# Antibody Fv designs against a Desulfobacteraceae 4Fe-4S ferredoxin

Target: MIKHGKPVIDLSECVLCDICVELCPDVFIKNSSDYIEVSENVEQLLYDDHGNLINPSLLEDIKDAIKTCRGDCISWDEKTETKSV

Starting Fv (VH and VL, each numbered sequentially): VH: DVQLQESGPSLVKPSQTLSLTCSVTGDVRRAAALSWIRKFPGNRLEYMGYVTQKDKTYYNPSLKSRISITRDTSKNQYYLDLNSVTTEDTATYYCANAHLQYWGQGTLVTVSA VL: DIVLTQSPATLSVTPGNSVSLSCRASQSVGRFFHWYQQKSHESPRLLIKYAYMRDSGIPSRFRGRGRGTRFRLSINSVETEDFGMYFCQQSDEFPDTFGGGTKLEIK

This is the structural model for those sequences.
Amino acid sequence: MIKHGKPVIDLSECVLCDICVELCPDVFIKNSSDYIEVSENVEQLLYDDHGNLINPSLLEDIKDAIKTCRGDCISWDEKTETKSV
Amino acid sequence: DVQLQESGPSLVKPSQTLSLTCSVTGDVRRAAALSWIRKFPGNRLEYMGYVTQKDKTYYNPSLKSRISITRDTSKNQYYLDLNSVTTEDTATYYCANAHLQYWGQGTLVTVSA
Amino acid sequence: DIVLTQSPATLSVTPGNSVSLSCRASQSVGRFFHWYQQKSHESPRLLIKYAYMRDSGIPSRFRGRGRGTRFRLSINSVETEDFGMYFCQQSDEFPDTFGGGTKLEIK
Repeated sequence: MIKHGKPVIDLSECVLCDICVELCPDVFIKNSSDYIEVSENVEQLLYDDHGNLINPSLLEDIKDAIKTCRGDCISWDEKTETKSV
Repeated sequence: DVQLQESGPSLVKPSQTLSLTCSVTGDVRRAAALSWIRKFPGNRLEYMGYVTQKDKTYYNPSLKSRISITRDTSKNQYYLDLNSVTTEDTATYYCANAHLQYWGQGTLVTVSA
Repeated sequence: DIVLTQSPATLSVTPGNSVSLSCRASQSVGRFFHWYQQKSHESPRLLIKYAYMRDSGIPSRFRGRGRGTRFRLSINSVETEDFGMYFCQQSDEFPDTFGGGTKLEIK
């Protein structure tokens, strides 16, 4: 069972450009106070119960959000795991 | 709702340092990563560089030896210094947030003897 | 640096007609591609971000399309306030670069 990880956001560094929400609205969600949150469902959107990636297009959208964030507030939190192969 | 405004001298002599200030008001978080862009006569735009709120800088290689972008977070001000200017540096200078969503009004700087 | 080539350099149009502006990149920029409008004595205004997304407050007559190396901005039923300069920009590879502009003028 292998998991690659999930996105995390450092709200203290966020510049509120909203681009990550626009690129990836299922993952980055603006709350009623205008702060951006990572969806609690993000791992279920990306991986099955065995940790296999089931949504590679969503992963690419997350990578685009990380790439375009010039506030450097979005990163990838890798889970500790043993990969076969 | 954020406002950006450039200020500085409109005339600079060749070989001097061009120094500009960008002042940010309103929701200053939206411009905490900030860019400088210039528009030459003839409508050519050039991205000069940006600074992040971690003070990391990214400069256009065409300007790397001459450009410095700094900031003073206590004043919400960002600074552009361009050393050793020539008449080819005559342009309208803009500050904008790093994603180019919010722009200042621009300031024309003429480099002339 | 990625070179962006805009065409045509000038478009003359009667208000009410539709136009399309082109921009070509020297290498693929994916969807990291944007359109700006600049009227006389104004700052650039972001119109379209990430190839197709209208920025807030941009009228629906502006539409972007394209991916990779070829991009178009369409303006359906041009209005008098639409005349001015249009620039494309890429943000895929630093430094960001801009096209040379298309002037939209009244015929």

All structures and binding outcomes here are computed predictions, with no measurements behind them.

## VH A32R + H99N, VL D92Y + E93D

This design is predicted to bind more avidly than the starting sequence. VH R32 reaches target V15 and L16, while VH N99 trades histidine's contacts around target I19, T68 and R70 for a hydrogen bond to the target C17 backbone. VL Y92 lies against target K67, whose salt bridge passes to VL D93. The pose also shifts, so no single replacement earns the credit. This becomes the parent sequence.

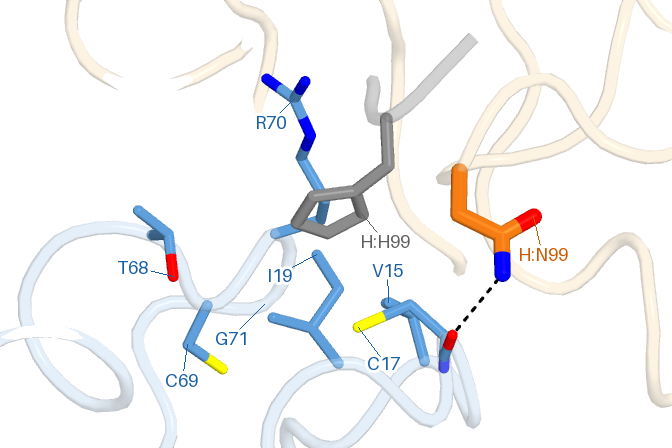
VH H99N near target C17, I19 and R70, with the old side chain gray, the new one orange and target residues blue. The close-ups each come from a single predicted structure, whose polar contacts are dashed; a bond that most other predictions lack is treated as absent in the text.

## VL S91F

This CDR-L3 replacement favors predicted binding. Serine only grazes target T68 and R70, whereas phenylalanine reaches target I19, probably burying hydrophobic surface. It is carried forward.

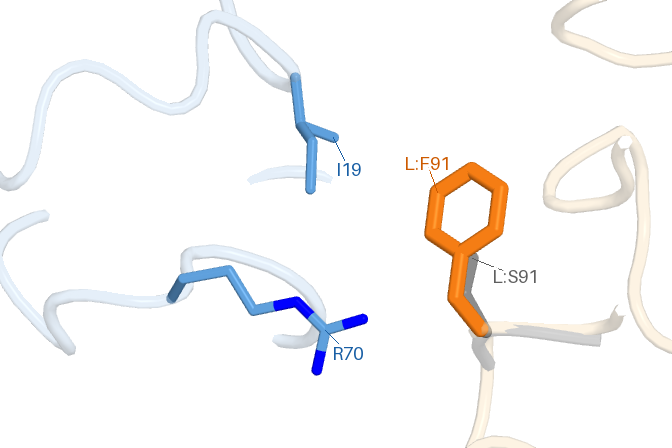
VL S91F with target I19 and R70.

## VH R29S

After this CDR-H1 replacement, computed affinity is about the same. The salt bridge to target D34 disappears and serine finds no steady partner, suggesting that the charge pair is dispensable. The parent sequence stays.

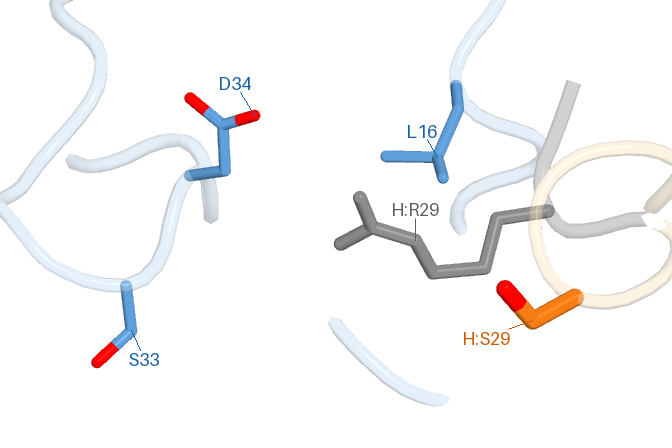
VH R29S with target L16, S33 and D34.

## VL Y50G

The glycine design should bind more avidly than the parent sequence. This CDR-L2 position loses its hydrogen bond and packing with target E22, but VL R31, F32 and M53 gain contacts with target L23, I19 and E22, respectively. The benefit may come from these neighbors settling in. Glycine is kept.

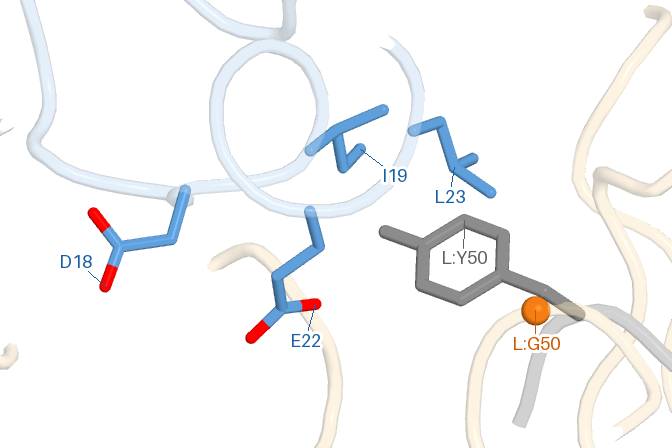
VL Y50G with target I19, E22 and L23.

## VH R32W + Y50W + K54Q, VL R31F

Together these replacements strongly disfavor predicted binding and are dropped. VH W32 adds contact with target Y35 but loses arginine's hydrogen bond to the target C14 backbone, and VL F31 largely lets go of target L23. VH W50 still holds target R70, while VH Q54 gains a bond to the target S12 backbone as VH Q53 loses one. Lost backbone bonds may contribute, though no replacement is isolated.

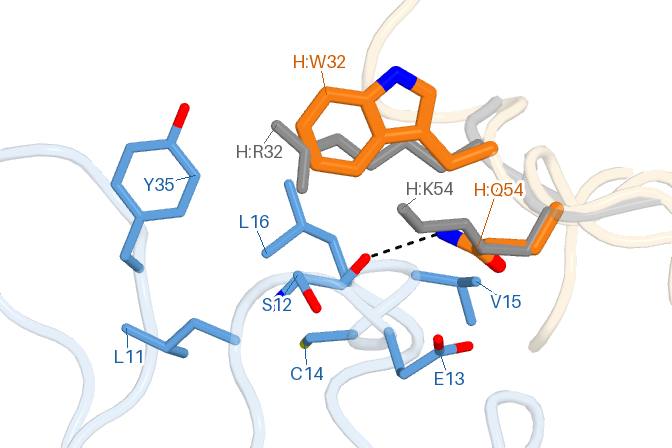
VH R32W + K54Q with target S12 through L16 and Y35.

## VL F32H

With histidine at this CDR-L1 position, modelled affinity is essentially unchanged. The smaller, more polar ring loses target I19 but still covers target L23, D64 and T68, which apparently suffices. The parent sequence keeps phenylalanine.

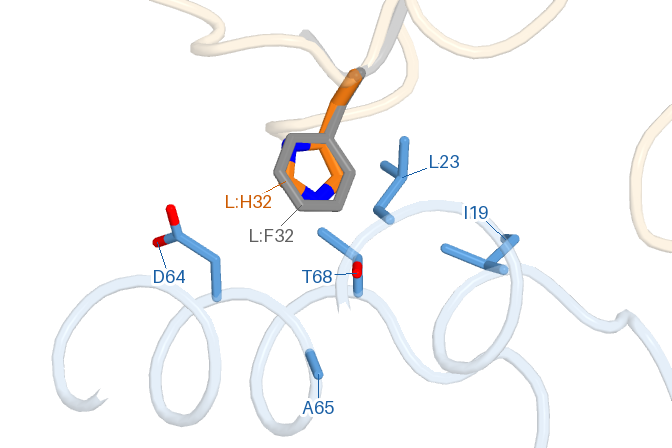
VL F32H with target I19, L23, D64 and T68.

## VL F32L

The leucine design should bind less avidly than the parent sequence and is set aside. Leucine touches the same residues as histidine, so its own contacts do not explain the difference. However, VL Y92 loses target D64 and VL K49 loses its salt bridge to target E22, despite new polar contacts elsewhere. A flat ring may support the surrounding interface better.

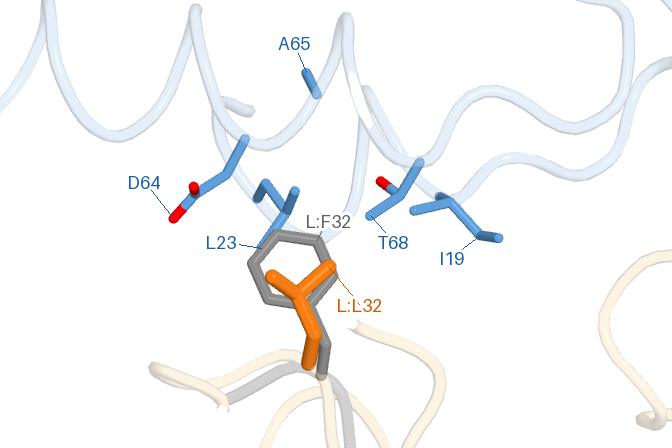
VL F32L with target I19, L23, D64 and T68.

## VH K54N

This CDR-H2 replacement has a roughly neutral influence on predicted binding. Lysine rests against target S12 and E13, while asparagine hydrogen-bonds to the S12 backbone and to E13. The new bonds may merely offset lost packing and the cost of shedding water. Lysine stays.

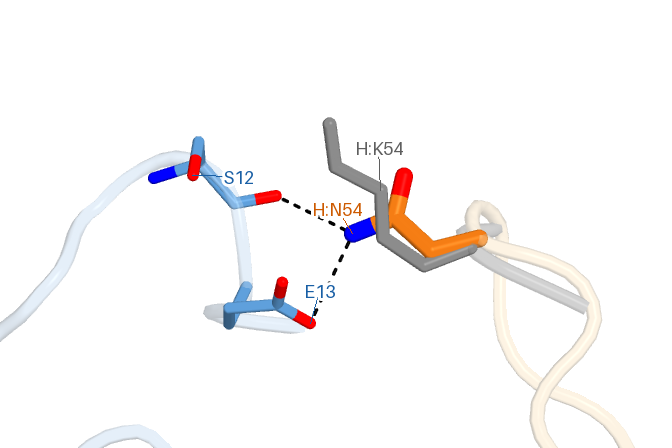
VH K54N with target S12 and E13.

## VL Y92D

After this reversion, computed affinity is much lower. Tyrosine hydrogen-bonds to target D64 and lies against both D64 and K67. Aspartate pairs with target K67, but VL D93 loses that salt bridge, and the new negative charge sits near target D64. Repulsion and lost packing are the likely costs, and tyrosine stays.

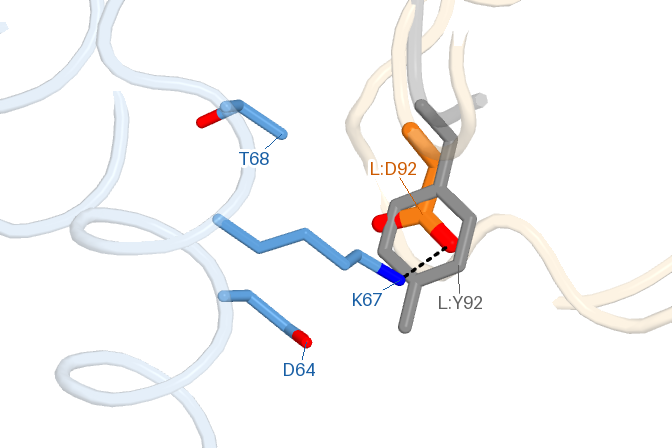
VL Y92D with target D64, K67 and T68.

## VH R32G + Q53N, VL F91L + Y92D

This design is expected to bind far less avidly than the parent sequence and is discarded. VH G32 and N53 lose the backbone hydrogen bonds along target S12 to C14, VL L91 only brushes target I19, and VL D92 again gives up target D64. Shorter side chains seem to leave the interface underfilled, although VL Y92D alone could account for a large drop.

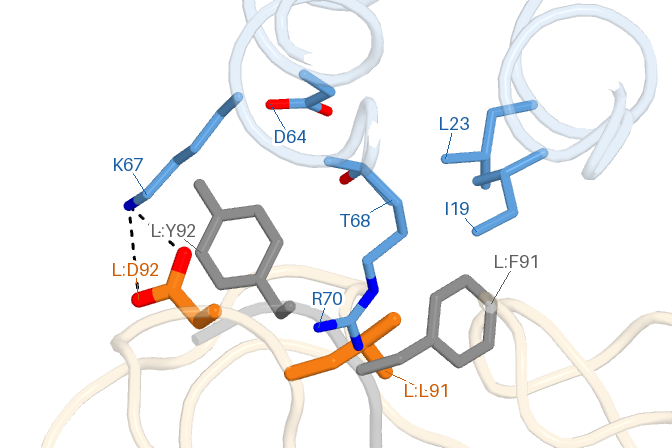
VL Y92D + F91L with target I19, L23, D64 and K67.

## VL F91Y

Adding a hydroxyl here has little influence on predicted binding. The ring keeps target I19 and loses target L23, suggesting that I19 is the more important partner. Phenylalanine stays.

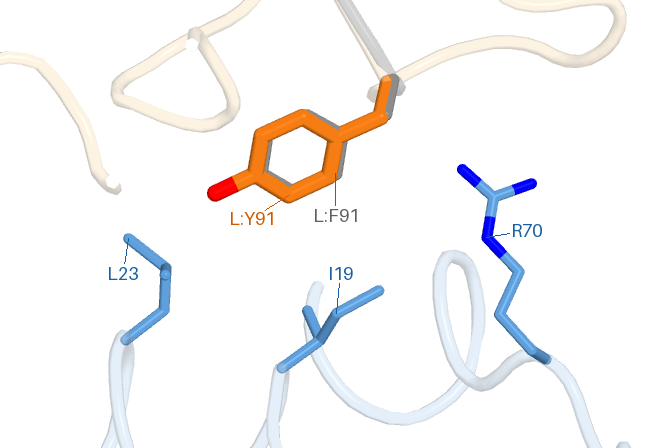
VL F91Y with target I19, L23 and R70.

## VL F32H + G50Y + M53D

After these replacements, modelled affinity is higher, and all are carried forward. The restored VL Y50 spans target I19, E22 and L23, while VL H32 gives up I19. VL D53 exchanges packing for an unpromising like-charge approach to target E22, and VH K56 gains a bond to the target G71 backbone. Since removing this tyrosine helped earlier, its value probably depends on its neighbors, but the contributions cannot be separated.

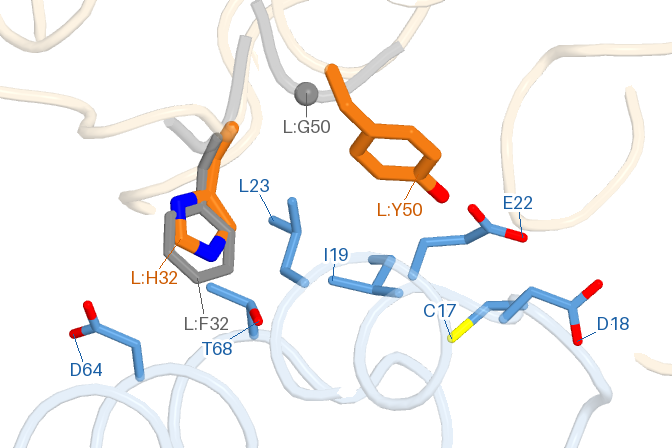
VL F32H + G50Y with target I19, E22, L23, D64 and T68.

## VH R32L, VL Y92R + D96Q

This design should bind less avidly than the parent sequence and is not kept. VH L32 retains target V15 and L16 but cannot hydrogen-bond to the C14 backbone. VL R92 pairs with target D64 while bringing positive charge near target K67, and VL Q96 forfeits the salt bridge to target R70. Any of these could contribute.

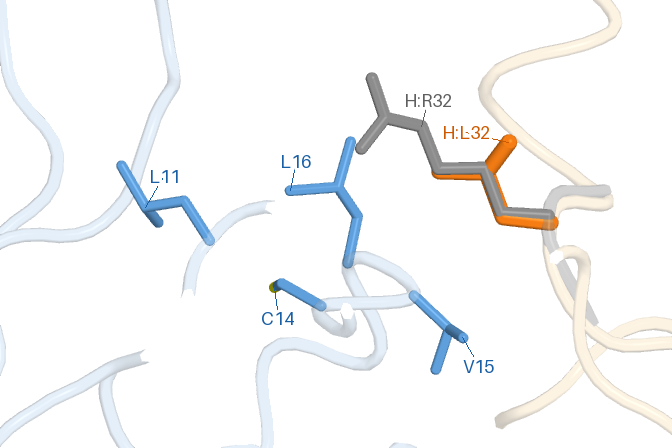
VH R32L with target C14, V15 and L16.

## VH D55G, VL V29I + Y92D

This combination disfavors predicted binding and is dropped. Neither VH 55 nor VL 29 steadily touches the target, before or after. VL D92 again trades tyrosine's hold on target D64 for a salt bridge to target K67, making it the likeliest cause, given its effect alone.

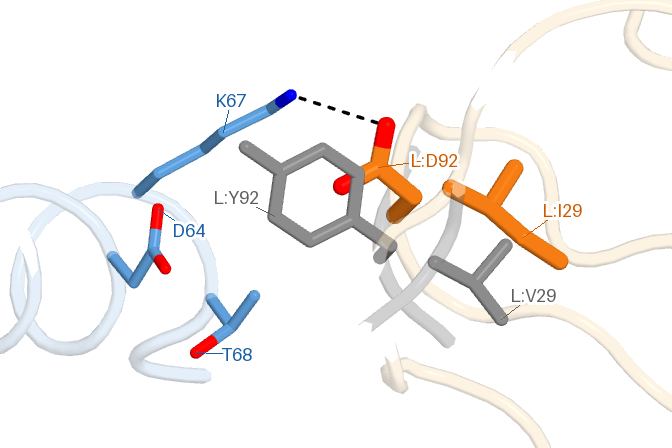
VL Y92D + V29I with target D64, K67 and T68.

## VH Y50W

After this CDR-H2 replacement, computed affinity is about the same. Both rings lie against target R70, and the hydrogen bond to its backbone persists, so either aromatic appears adequate. Tyrosine stays.

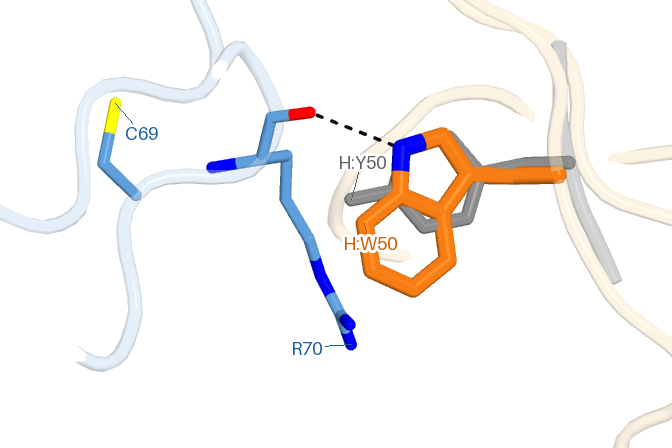
VH Y50W with target C69 and R70.

## Final design and target preferences

The best design carries VH A32R + H99N and VL F32H + M53D + S91F + D92Y + E93D. It has a confidently modelled interface and is predicted to bind far better than the starting Fv.

Final sequence: VH: DVQLQESGPSLVKPSQTLSLTCSVTGDVRRARALSWIRKFPGNRLEYMGYVTQKDKTYYNPSLKSRISITRDTSKNQYYLDLNSVTTEDTATYYCANANLQYWGQGTLVTVSA VL: DIVLTQSPATLSVTPGNSVSLSCRASQSVGRHFHWYQQKSHESPRLLIKYAYDRDSGIPSRFRGRGRGTRFRLSINSVETEDFGMYFCQQFYDFPDTFGGGTKLEIK

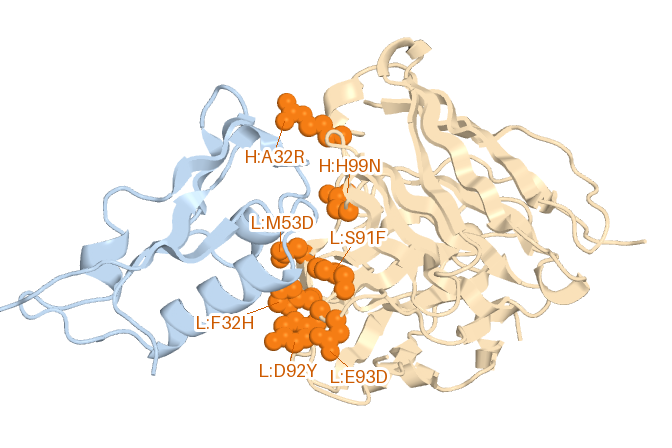
The final complex, with the target pale blue, the binder pale orange and side chains that differ from the start as orange spheres.

The predictions favor aromatic cover for the target's helical surface: phenylalanine or tyrosine at VL 91 against I19, and phenylalanine or histidine at VL 32 against L23, D64 and T68. The clearest preference is tyrosine at VL 92, which suits the oppositely charged target D64 and K67. The best residue at VL 50 appears to depend on its surroundings.

The best design also pairs VL D93 and D96 with target K67 and R70, and sets an aromatic at VH 50 against R70. VH R32 covers target V15 and L16 and, with VH Q53 and N99, hydrogen-bonds to the target backbone between S12 and C17. These roles, apart from VH 50, were probed only in combinations. VH 29 and 54 tolerate the small polar residues tried.

The predictions argue against aspartate at VL 92 and leucine at VL 32 and, less firmly, against arginine at VL 92 or giving up the backbone hydrogen bonds.